A surface rich in both charged and nonpolar side chains sets a binder a double problem. Covering nonpolar groups is usually favorable, but covering a charge strips it of water, a cost that a suitable partner must repay. The stress responsive A/B barrel domain from Cytophagales offers such a surface, with acidic helices beside hydrophobic strand residues.

The target sequence: MFVHHVFFWLKSPNDATVRAEFTKALQELVTISTIRQSHIGIPAATNRPVVDNTYAFSLLLMFDNKADHDDYQDDPDHHRFIERCSAWWERVQVYDAVETD

The starting binder, a nanobody: QVQLVETGGGLVQPGGSLRLSCAASGFTISEHVMGWARQVPGKGLEWVSYIFKKGELLYQDSVKGRFTISRDNAKSTVYLQMNSLKPEDTAVYYCATFEFDLGDPFAMKSWGQGTQVTVSS

Modelled complex:
């Protein structure tokens, strides 16, 4: 199992139109066929010192293996997502993980 | 060793046509997103067209309907047919492999030396 977890910070995080369009774009992105499971989220209502709740959107993708993740990266719909949305974010952070054992 | 060599550029009148060729060696072109980018005088690099691993094609709006990308996997060659050329198409054209990264949305991974296309009367 390969986990691809992405956090987005928006240039205008309180712009409702941008947030609605960003949500639509994420919903289209997660339809890419190599994705096993997905979660599209916003910061949970938690605020302990170790919690980073400053991002606008969380995208969690699970793939069967690294090859399926790499195919996702090269999918035309992934490119369309970047082309549509990249002007809206000011920062992106990615964490990629594989299972222990 | 990865190598990309562009040919087919030149001087052409507005409304004319050119066909660019990109000979690739050292890798299998069908395992990569291939495409063309151009360096327009006084501007930065811009993408022109992509051909994806499974054969889907994308075009920049300014060239859609006039340019056609294709590949011949057996010859390890990518082509760009350019019709109805305009003075605005004047640029150095590069053949490249592309990776789409959220941190760098336009990242040419490997590219050739380029071929000059000049559209002028």
């Amino acid at each position: 199992m390969f986990v691809h977890h992405v956090f987005f910070w928006l240039k205008s995080p309180n712009d409702a139109t941008v947030r609605a369009e960003f949500t639509k774009a994420l919903q289209e992105l997660v339809t890419i066929s190599t994705i096993r499971q997905s979660h599209i989220g916003i910061p949970a209502a938690t605020n302990r010192p170790v919690v980073d709740n400053t991002y606008a959107f969380s995208l969690l993708l699970m793939f069967d293996n690294k090859a399926d993740h790499d195919d996702y990266q090269d999918d035309p719909d992934h490119h369309r997502f970047i082309e549509r949305c990249s002007a809206w974010w000011e920062r992106v952070q990615v964490y990629d993980a594989v299972e222990t054992d | 060793q990865v190598q990309l060599v562009e040919t087919g550029g030149g001087l052409v009148q507005p409304g004319g046509s050119l066909r660019l060729s990109c000979a690739a060696s050292g890798f299998t072109i069908s395992e990569h997103v291939m495409g063309w980018a151009r360096q327009v005088p006084g501007k930065g690099l811009e993408w022109v067209s992509y051909i994806f691993k499974k054969g889907e094609l994308l075009y920049q709006d300014s060239v859609k309907g006039r340019f056609t990308i294709s590949r011949d996997n057996a010859k390890s060659t990518v082509y760009l047919q350019m019709n109805s050329l305009k003075p605005e198409d004047t640029a150095v054209y590069y053949c490249a492999t592309f990776e789409f990264d959220l941190g760098d949305p336009f990242a040419m991974k490997s590219w050739g030396q380029g071929t000059q296309v000049t559209v002028s009367s």

Nanobody residues are numbered sequentially along the chain, and CDR1, CDR2 and CDR3 are its variable loops. Every structure and outcome here is a computer prediction of binding, and none is measured. The starting design, which has no reliably modelled pose on the target, serves as the first running best.

## Round 1: position 101

Valine in place of the binder's Asp101 scores about level with the running best. Exchanging a carboxylate for a small hydrophobic branch leaves the placement of CDR3 uncertain, and the mutation is not kept.

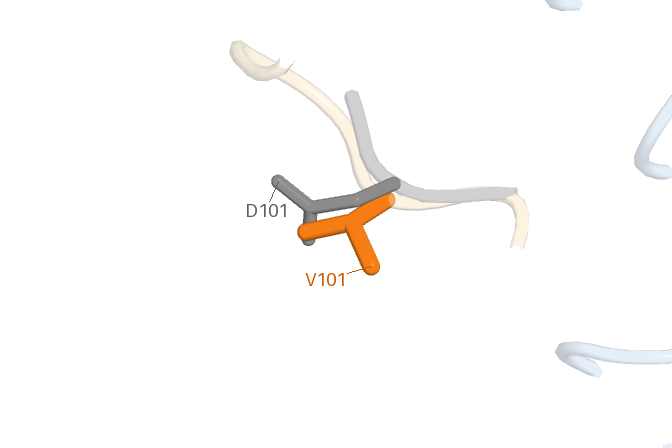
Valine in place of Asp101, with the old side chain gray and the new one orange; target residues, blue in these close-ups, are too distant to appear. Here and below, any dashes link polar atoms that lie close in one sampled model; the description keeps to bonds found in a majority of the models.

## Round 2: position 102

Arginine in place of Leu102, in CDR3, is disfavored by the calculation. The loop may need a nonpolar group here, though neither design docks dependably enough to show why. Leucine stays.

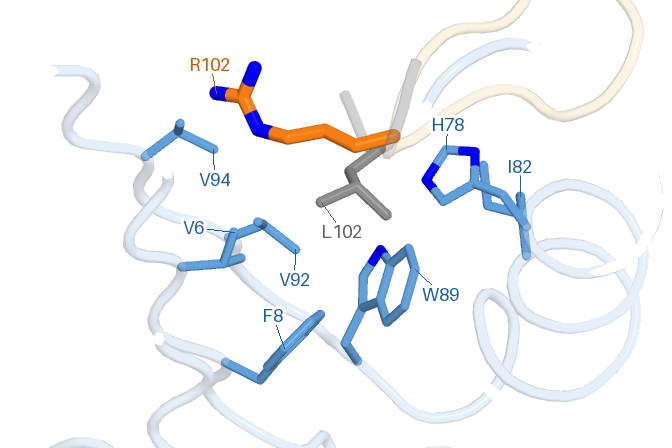
Arginine in place of Leu102, with target residues including Val6, Phe8, Ile82 and Trp89.

## Round 3: position 56

With isoleucine in place of Glu56, the prediction hardly moves. Removing this CDR2 charge yields no settled pose, and glutamate is retained.

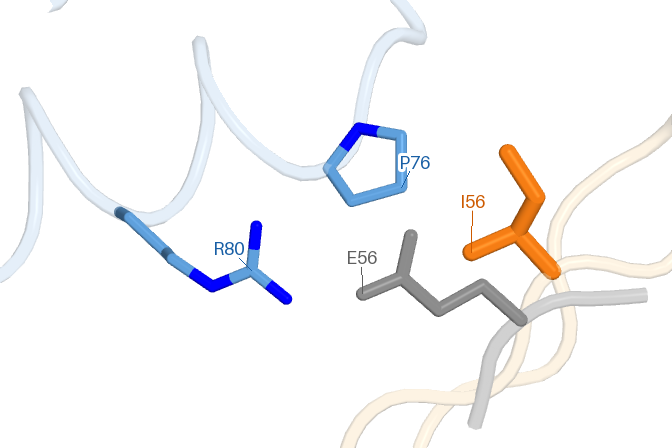
Isoleucine in place of Glu56, with the target's Pro76 and Arg80.

## Round 4: position 53

Histidine in place of Lys53 scores below the running best. Histidine is shorter and mostly neutral, so this CDR2 position may be losing a charge useful against an acidic target. No trustworthy contacts confirm that, and lysine remains.

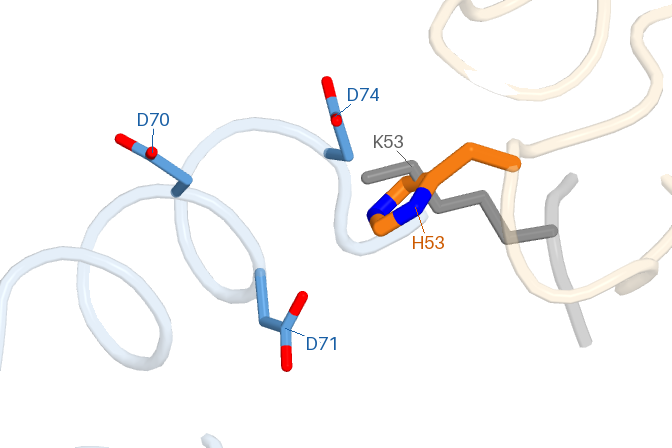
Histidine in place of Lys53, with the target's Asp70, Asp71 and Asp74.

## Round 5: positions 52, 56 and 102

Methionine in place of Phe52, phenylalanine in place of Glu56 and serine in place of Leu102 are together disfavored. With CDR2 and CDR3 changing at once and the pose unresolved, no single mutation can be blamed. All are dropped.

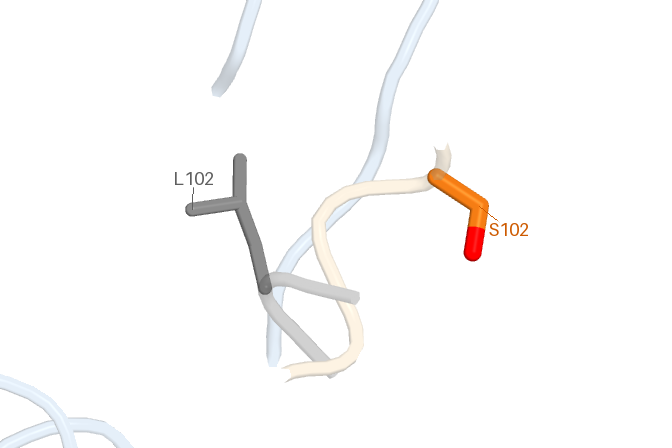
Serine in place of Leu102, with the old binder laid onto the new pose and no target residue in range.

## Round 6: position 53

Asparagine in place of Lys53 falls below the running best. Like histidine, it can form hydrogen bonds but lacks lysine's reach and steady positive charge. Those properties may be what matters, although the docking is still uncertain. Lysine is kept.

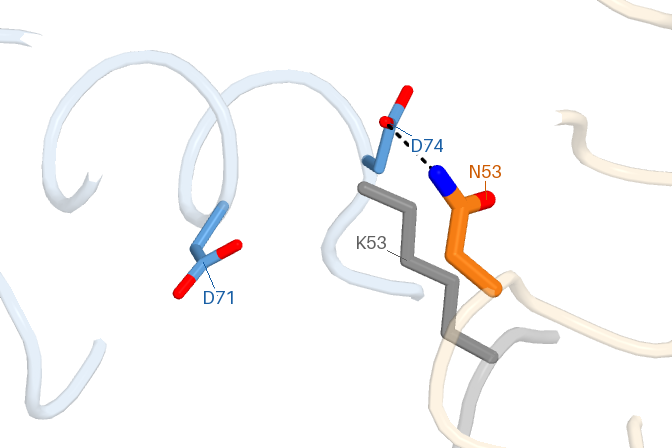
Asparagine in place of Lys53, with the target's Asp71 and Asp74.

## Round 7: positions 103, 104 and 107

Leucine in place of Gly103, glutamate in place of Asp104 and valine in place of Ala107 leave the prediction essentially unchanged. The bulkier CDR3 finds no definite placement, and none of these mutations goes forward.

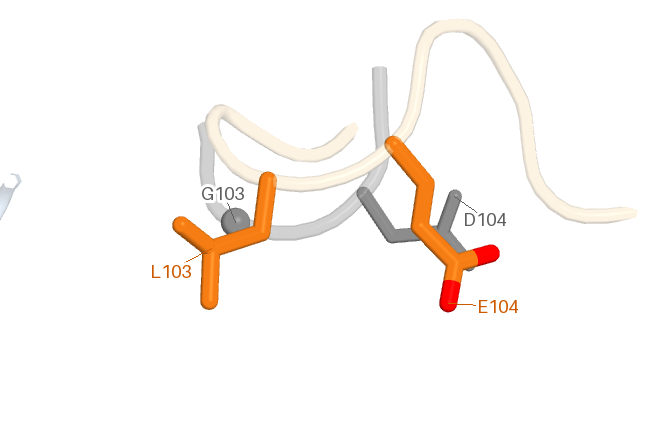
Leucine in place of Gly103 and glutamate in place of Asp104, with no target residue nearby.

## Round 8: position 33

Aspartate in place of Val33, in CDR1, scores above the running best and takes over. A credible pose emerges, in which the binder's Phe52 rests on the target's His79 and its Leu58 on Glu83. The binder's Lys54 forms a salt bridge with Asp74, and its Glu56 hydrogen-bonds to His79. Asp33 itself has no lasting contact with the target, so its own interactions do not explain the gain.

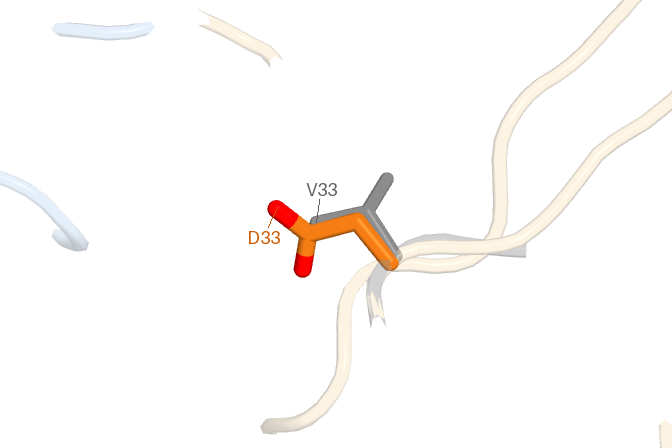
Aspartate in place of Val33, with the old binder laid onto the new pose and no target residue close by.

## Round 9: position 52

Glycine in place of Phe52 is strongly disfavored by the calculation. The ring that lay against the target's His79 is gone, and the pose becomes unreliable. This particular arrangement appears to depend on that packing, so phenylalanine stays.

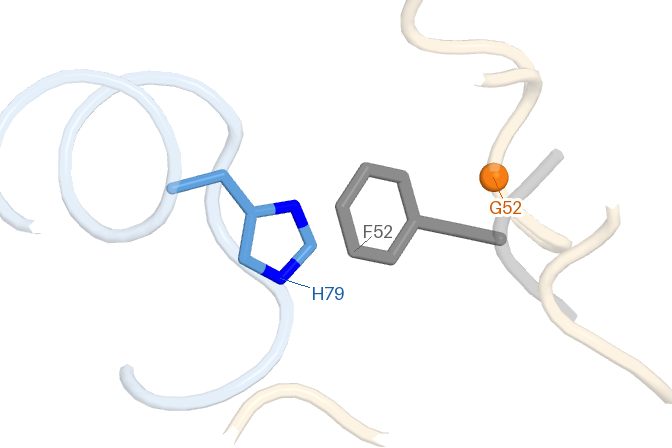
Glycine in place of Phe52, with the target's His79.

## Round 10: positions 33, 52 and 58

Valine in place of Asp33, glycine in place of Phe52 and glutamate in place of Leu58 together score above the running best. All are carried forward, and the binder shifts on the target.

The restored Val33 packs against the target's Asp74. Position 58, in CDR2, leaves Glu83 to lie against Pro76 and form a salt bridge with Arg80, a natural partner for its new carboxylate. Gly52 makes no steady contact, but the binder's framework Trp47 now packs on His79 and hydrogen-bonds to Glu83, while its Tyr50 gains contact with Pro76. In exchange, Lys54 loses its hold on Asp74, and Glu56 its hydrogen bond to His79.

The glycine that was so costly alone is thus accommodated, perhaps because Trp47 takes over the covering of His79. The gain belongs to the combination and cannot be assigned to any one mutation.

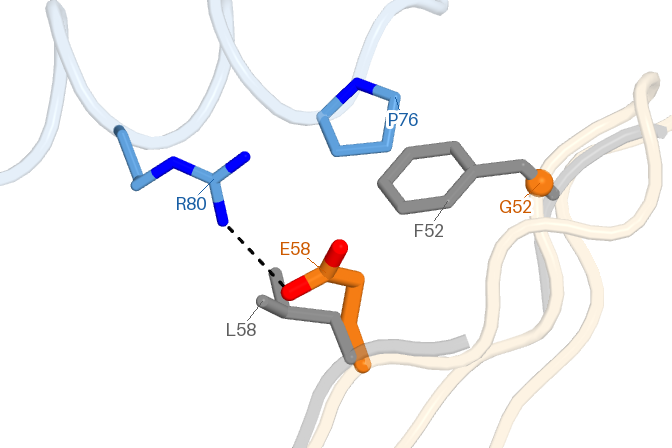
Glutamate in place of Leu58 and glycine in place of Phe52, with the target's Pro76 and Arg80 and the old binder laid onto the new pose.

## Round 11: position 102

Tryptophan in place of Leu102 scores below the running best. Leucine sits in a hydrophobic pocket formed by the target's Val6, Phe81, Ile82, Trp89 and Val92. Tryptophan keeps these contacts and also reaches Phe8 and His78, so lost packing is not the explanation. The rigid indole may fit awkwardly. Taken with the earlier arginine, this suggests a preference for a compact nonpolar side chain, and leucine is retained.

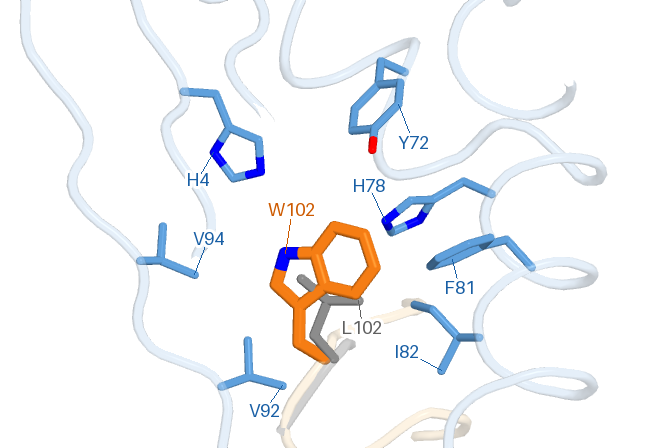
Tryptophan in place of Leu102, with target residues including His78, Phe81, Ile82 and Val92.

## Round 12: position 100

Leucine in place of Phe100 lands far below the running best. The CDR3 phenyl ring packs against the target's Asp74 and His79, whereas the leucine variant has no dependable pose. Hydrophobicity alone seems insufficient, perhaps because a flat ring fits this helical surface better than a branched chain. Phenylalanine stays.

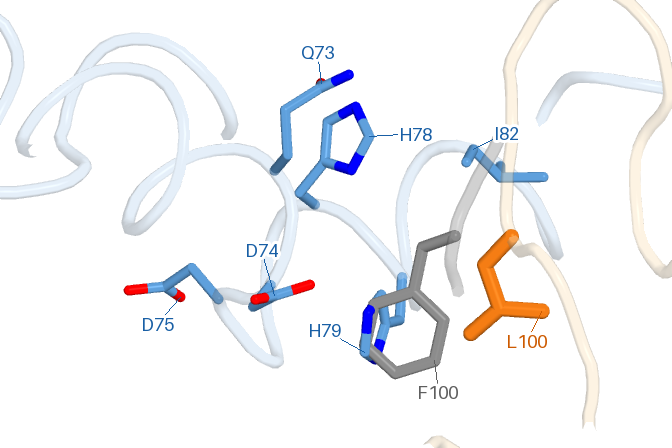
Leucine in place of Phe100, with target residues including Asp74, His78 and His79.

## Round 13: positions 33, 50 and 56

Alanine in place of Val33, histidine in place of Tyr50 and glycine in place of Glu56 are heavily disfavored as a set. Each shrinks a contacting side chain: Val33 lies on the target's Asp74, Glu56 on Pro76, and Tyr50 on Pro76 and His79, with a hydrogen bond to the latter. Removing Glu56 should ease repulsion from the nearby Asp75, yet the model can no longer place the binder. The individual effects cannot be separated, and the set is discarded.

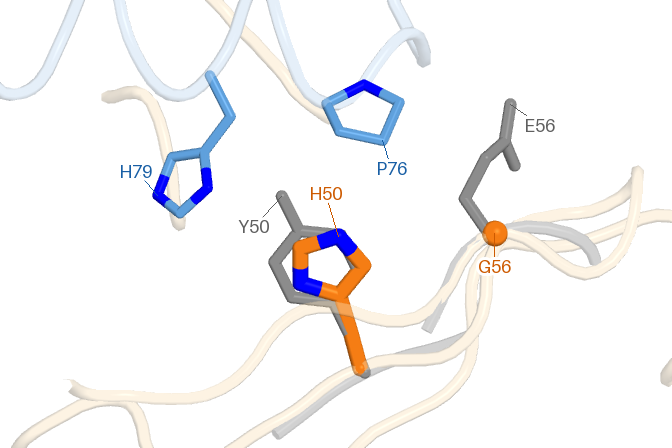
Histidine in place of Tyr50 and glycine in place of Glu56, with the variant laid onto the earlier design's pose beside the target's Pro76 and His79.

## Round 14: position 101

With tryptophan in place of Asp101, the design scores far lower. Aspartate only grazes the target's Ile82, so that contact hardly accounts for the loss of a defined pose. Valine made little difference in the starting design, which hints that bulk is the trouble, possibly disturbing the loop between Phe100 and Leu102. Aspartate remains.

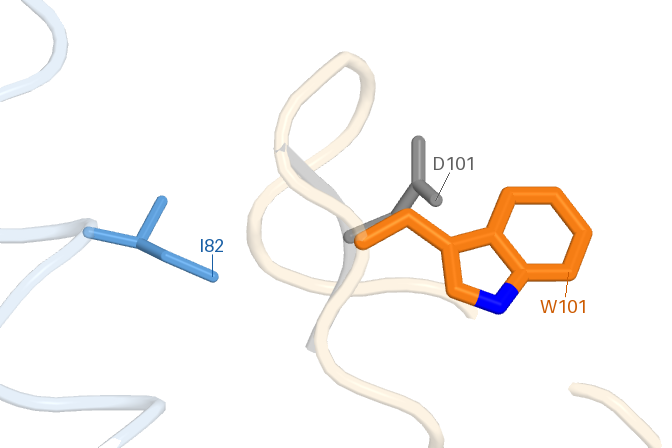
Tryptophan in place of Asp101, with the target's Ile82.

## Round 15: position 100

Tyrosine in place of Phe100 is sharply disfavored by the calculation. Only a hydroxyl is added to the ring that lay on the target's Asp74 and His79, yet the pose becomes doubtful. That group may lack room or a hydrogen-bond partner. Together with the leucine result, this points to a close fit around phenylalanine, which is kept.

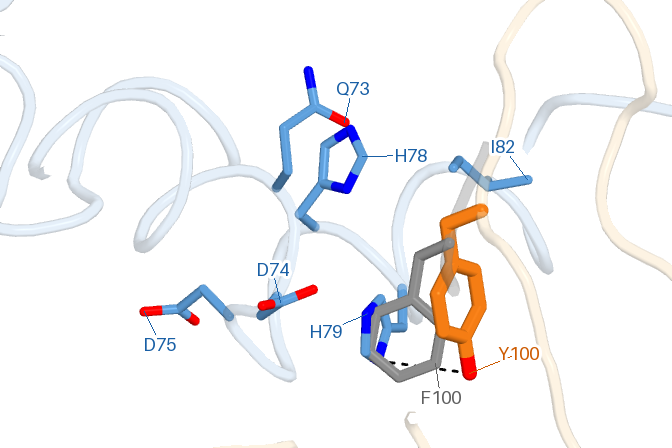
Tyrosine in place of Phe100, with target residues including Gln73, Asp74 and His79.

## Round 16: position 50

Asparagine in place of Tyr50 scores far below the running best, and no convincing pose survives. Tyrosine both packs on the target's Pro76 and His79 and hydrogen-bonds to His79. A short amide probably cannot supply that surface and reach, a reading consistent with the histidine variant of round 13. Tyrosine stays in CDR2.

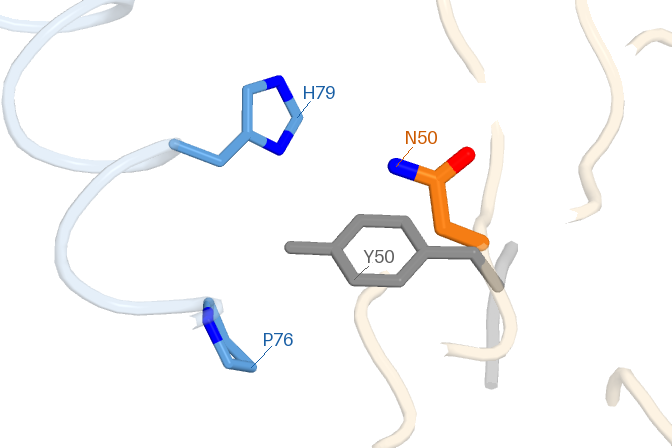
Asparagine in place of Tyr50, with the target's Pro76 and His79.

## Round 17: position 107

Lysine in place of Ala107 is favored by the calculation and joins the running best. Neither side chain makes steady contact with the target, so direct interactions leave the gain unexplained. Long-range attraction to the acidic surface or an effect on the shape of CDR3 is possible.

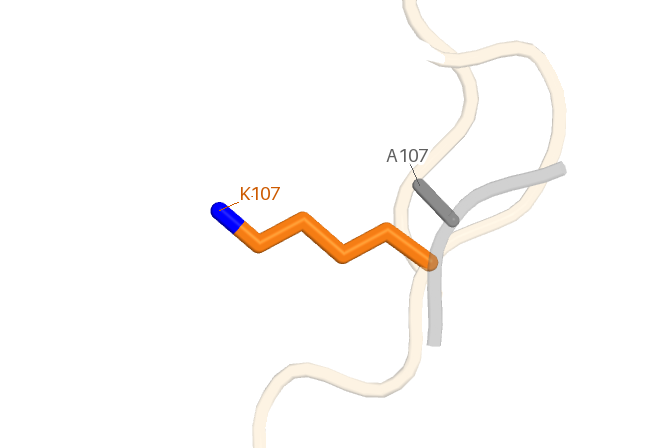
Lysine in place of Ala107, with no target residue near enough to draw.

## What the predictions favor

The best design overall is that of round 17, which differs from the start by Gly52, Glu58 and Lys107. It scores far above the starting design, and its predicted interface is moderately confident.

Its sequence: QVQLVETGGGLVQPGGSLRLSCAASGFTISEHVMGWARQVPGKGLEWVSYIGKKGELEYQDSVKGRFTISRDNAKSTVYLQMNSLKPEDTAVYYCATFEFDLGDPFKMKSWGQGTQVTVSS

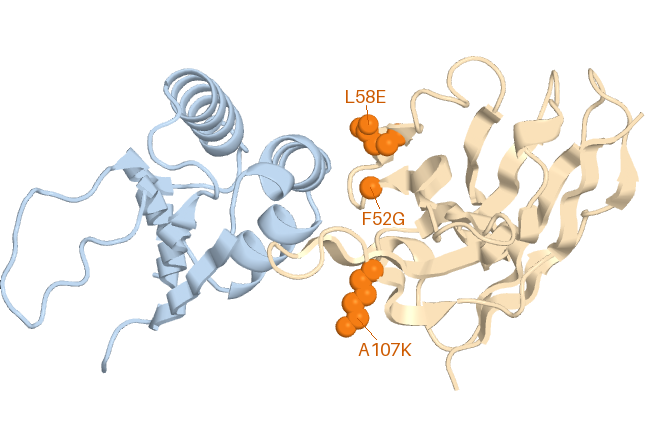
The final complex, with the target pale blue, the binder pale orange and the side chains that differ from the start as orange spheres.

The predictions favor a medium-sized aliphatic side chain, Leu102, in the target's pocket around Val6, Phe81, Ile82, Trp89 and Val92, with the binder's Pro105 also resting on Ile82. They favor aromatic cover for the target's His79: phenylalanine at binder position 100, tyrosine at 50 and the framework Trp47, which was never varied.

Around this core, the modelled charges largely complement the target's. The binder's Lys53 forms salt bridges with Asp71 and Asp74, fitting the earlier preference for lysine there, and its Glu58 pairs with Arg80. The binder's Val33 packs on Asp74 and its Lys54 hydrogen-bonds to Ser33, while its Glu56 remains unfavorably close to Asp75. Lysine is preferred at 107 without a direct partner, and glycine at 52 is favored only alongside Val33 and Glu58.

The calculation advises against arginine or tryptophan at binder position 102, tryptophan at 101, leucine or tyrosine at 100, and shorter polar side chains at 50 or 53.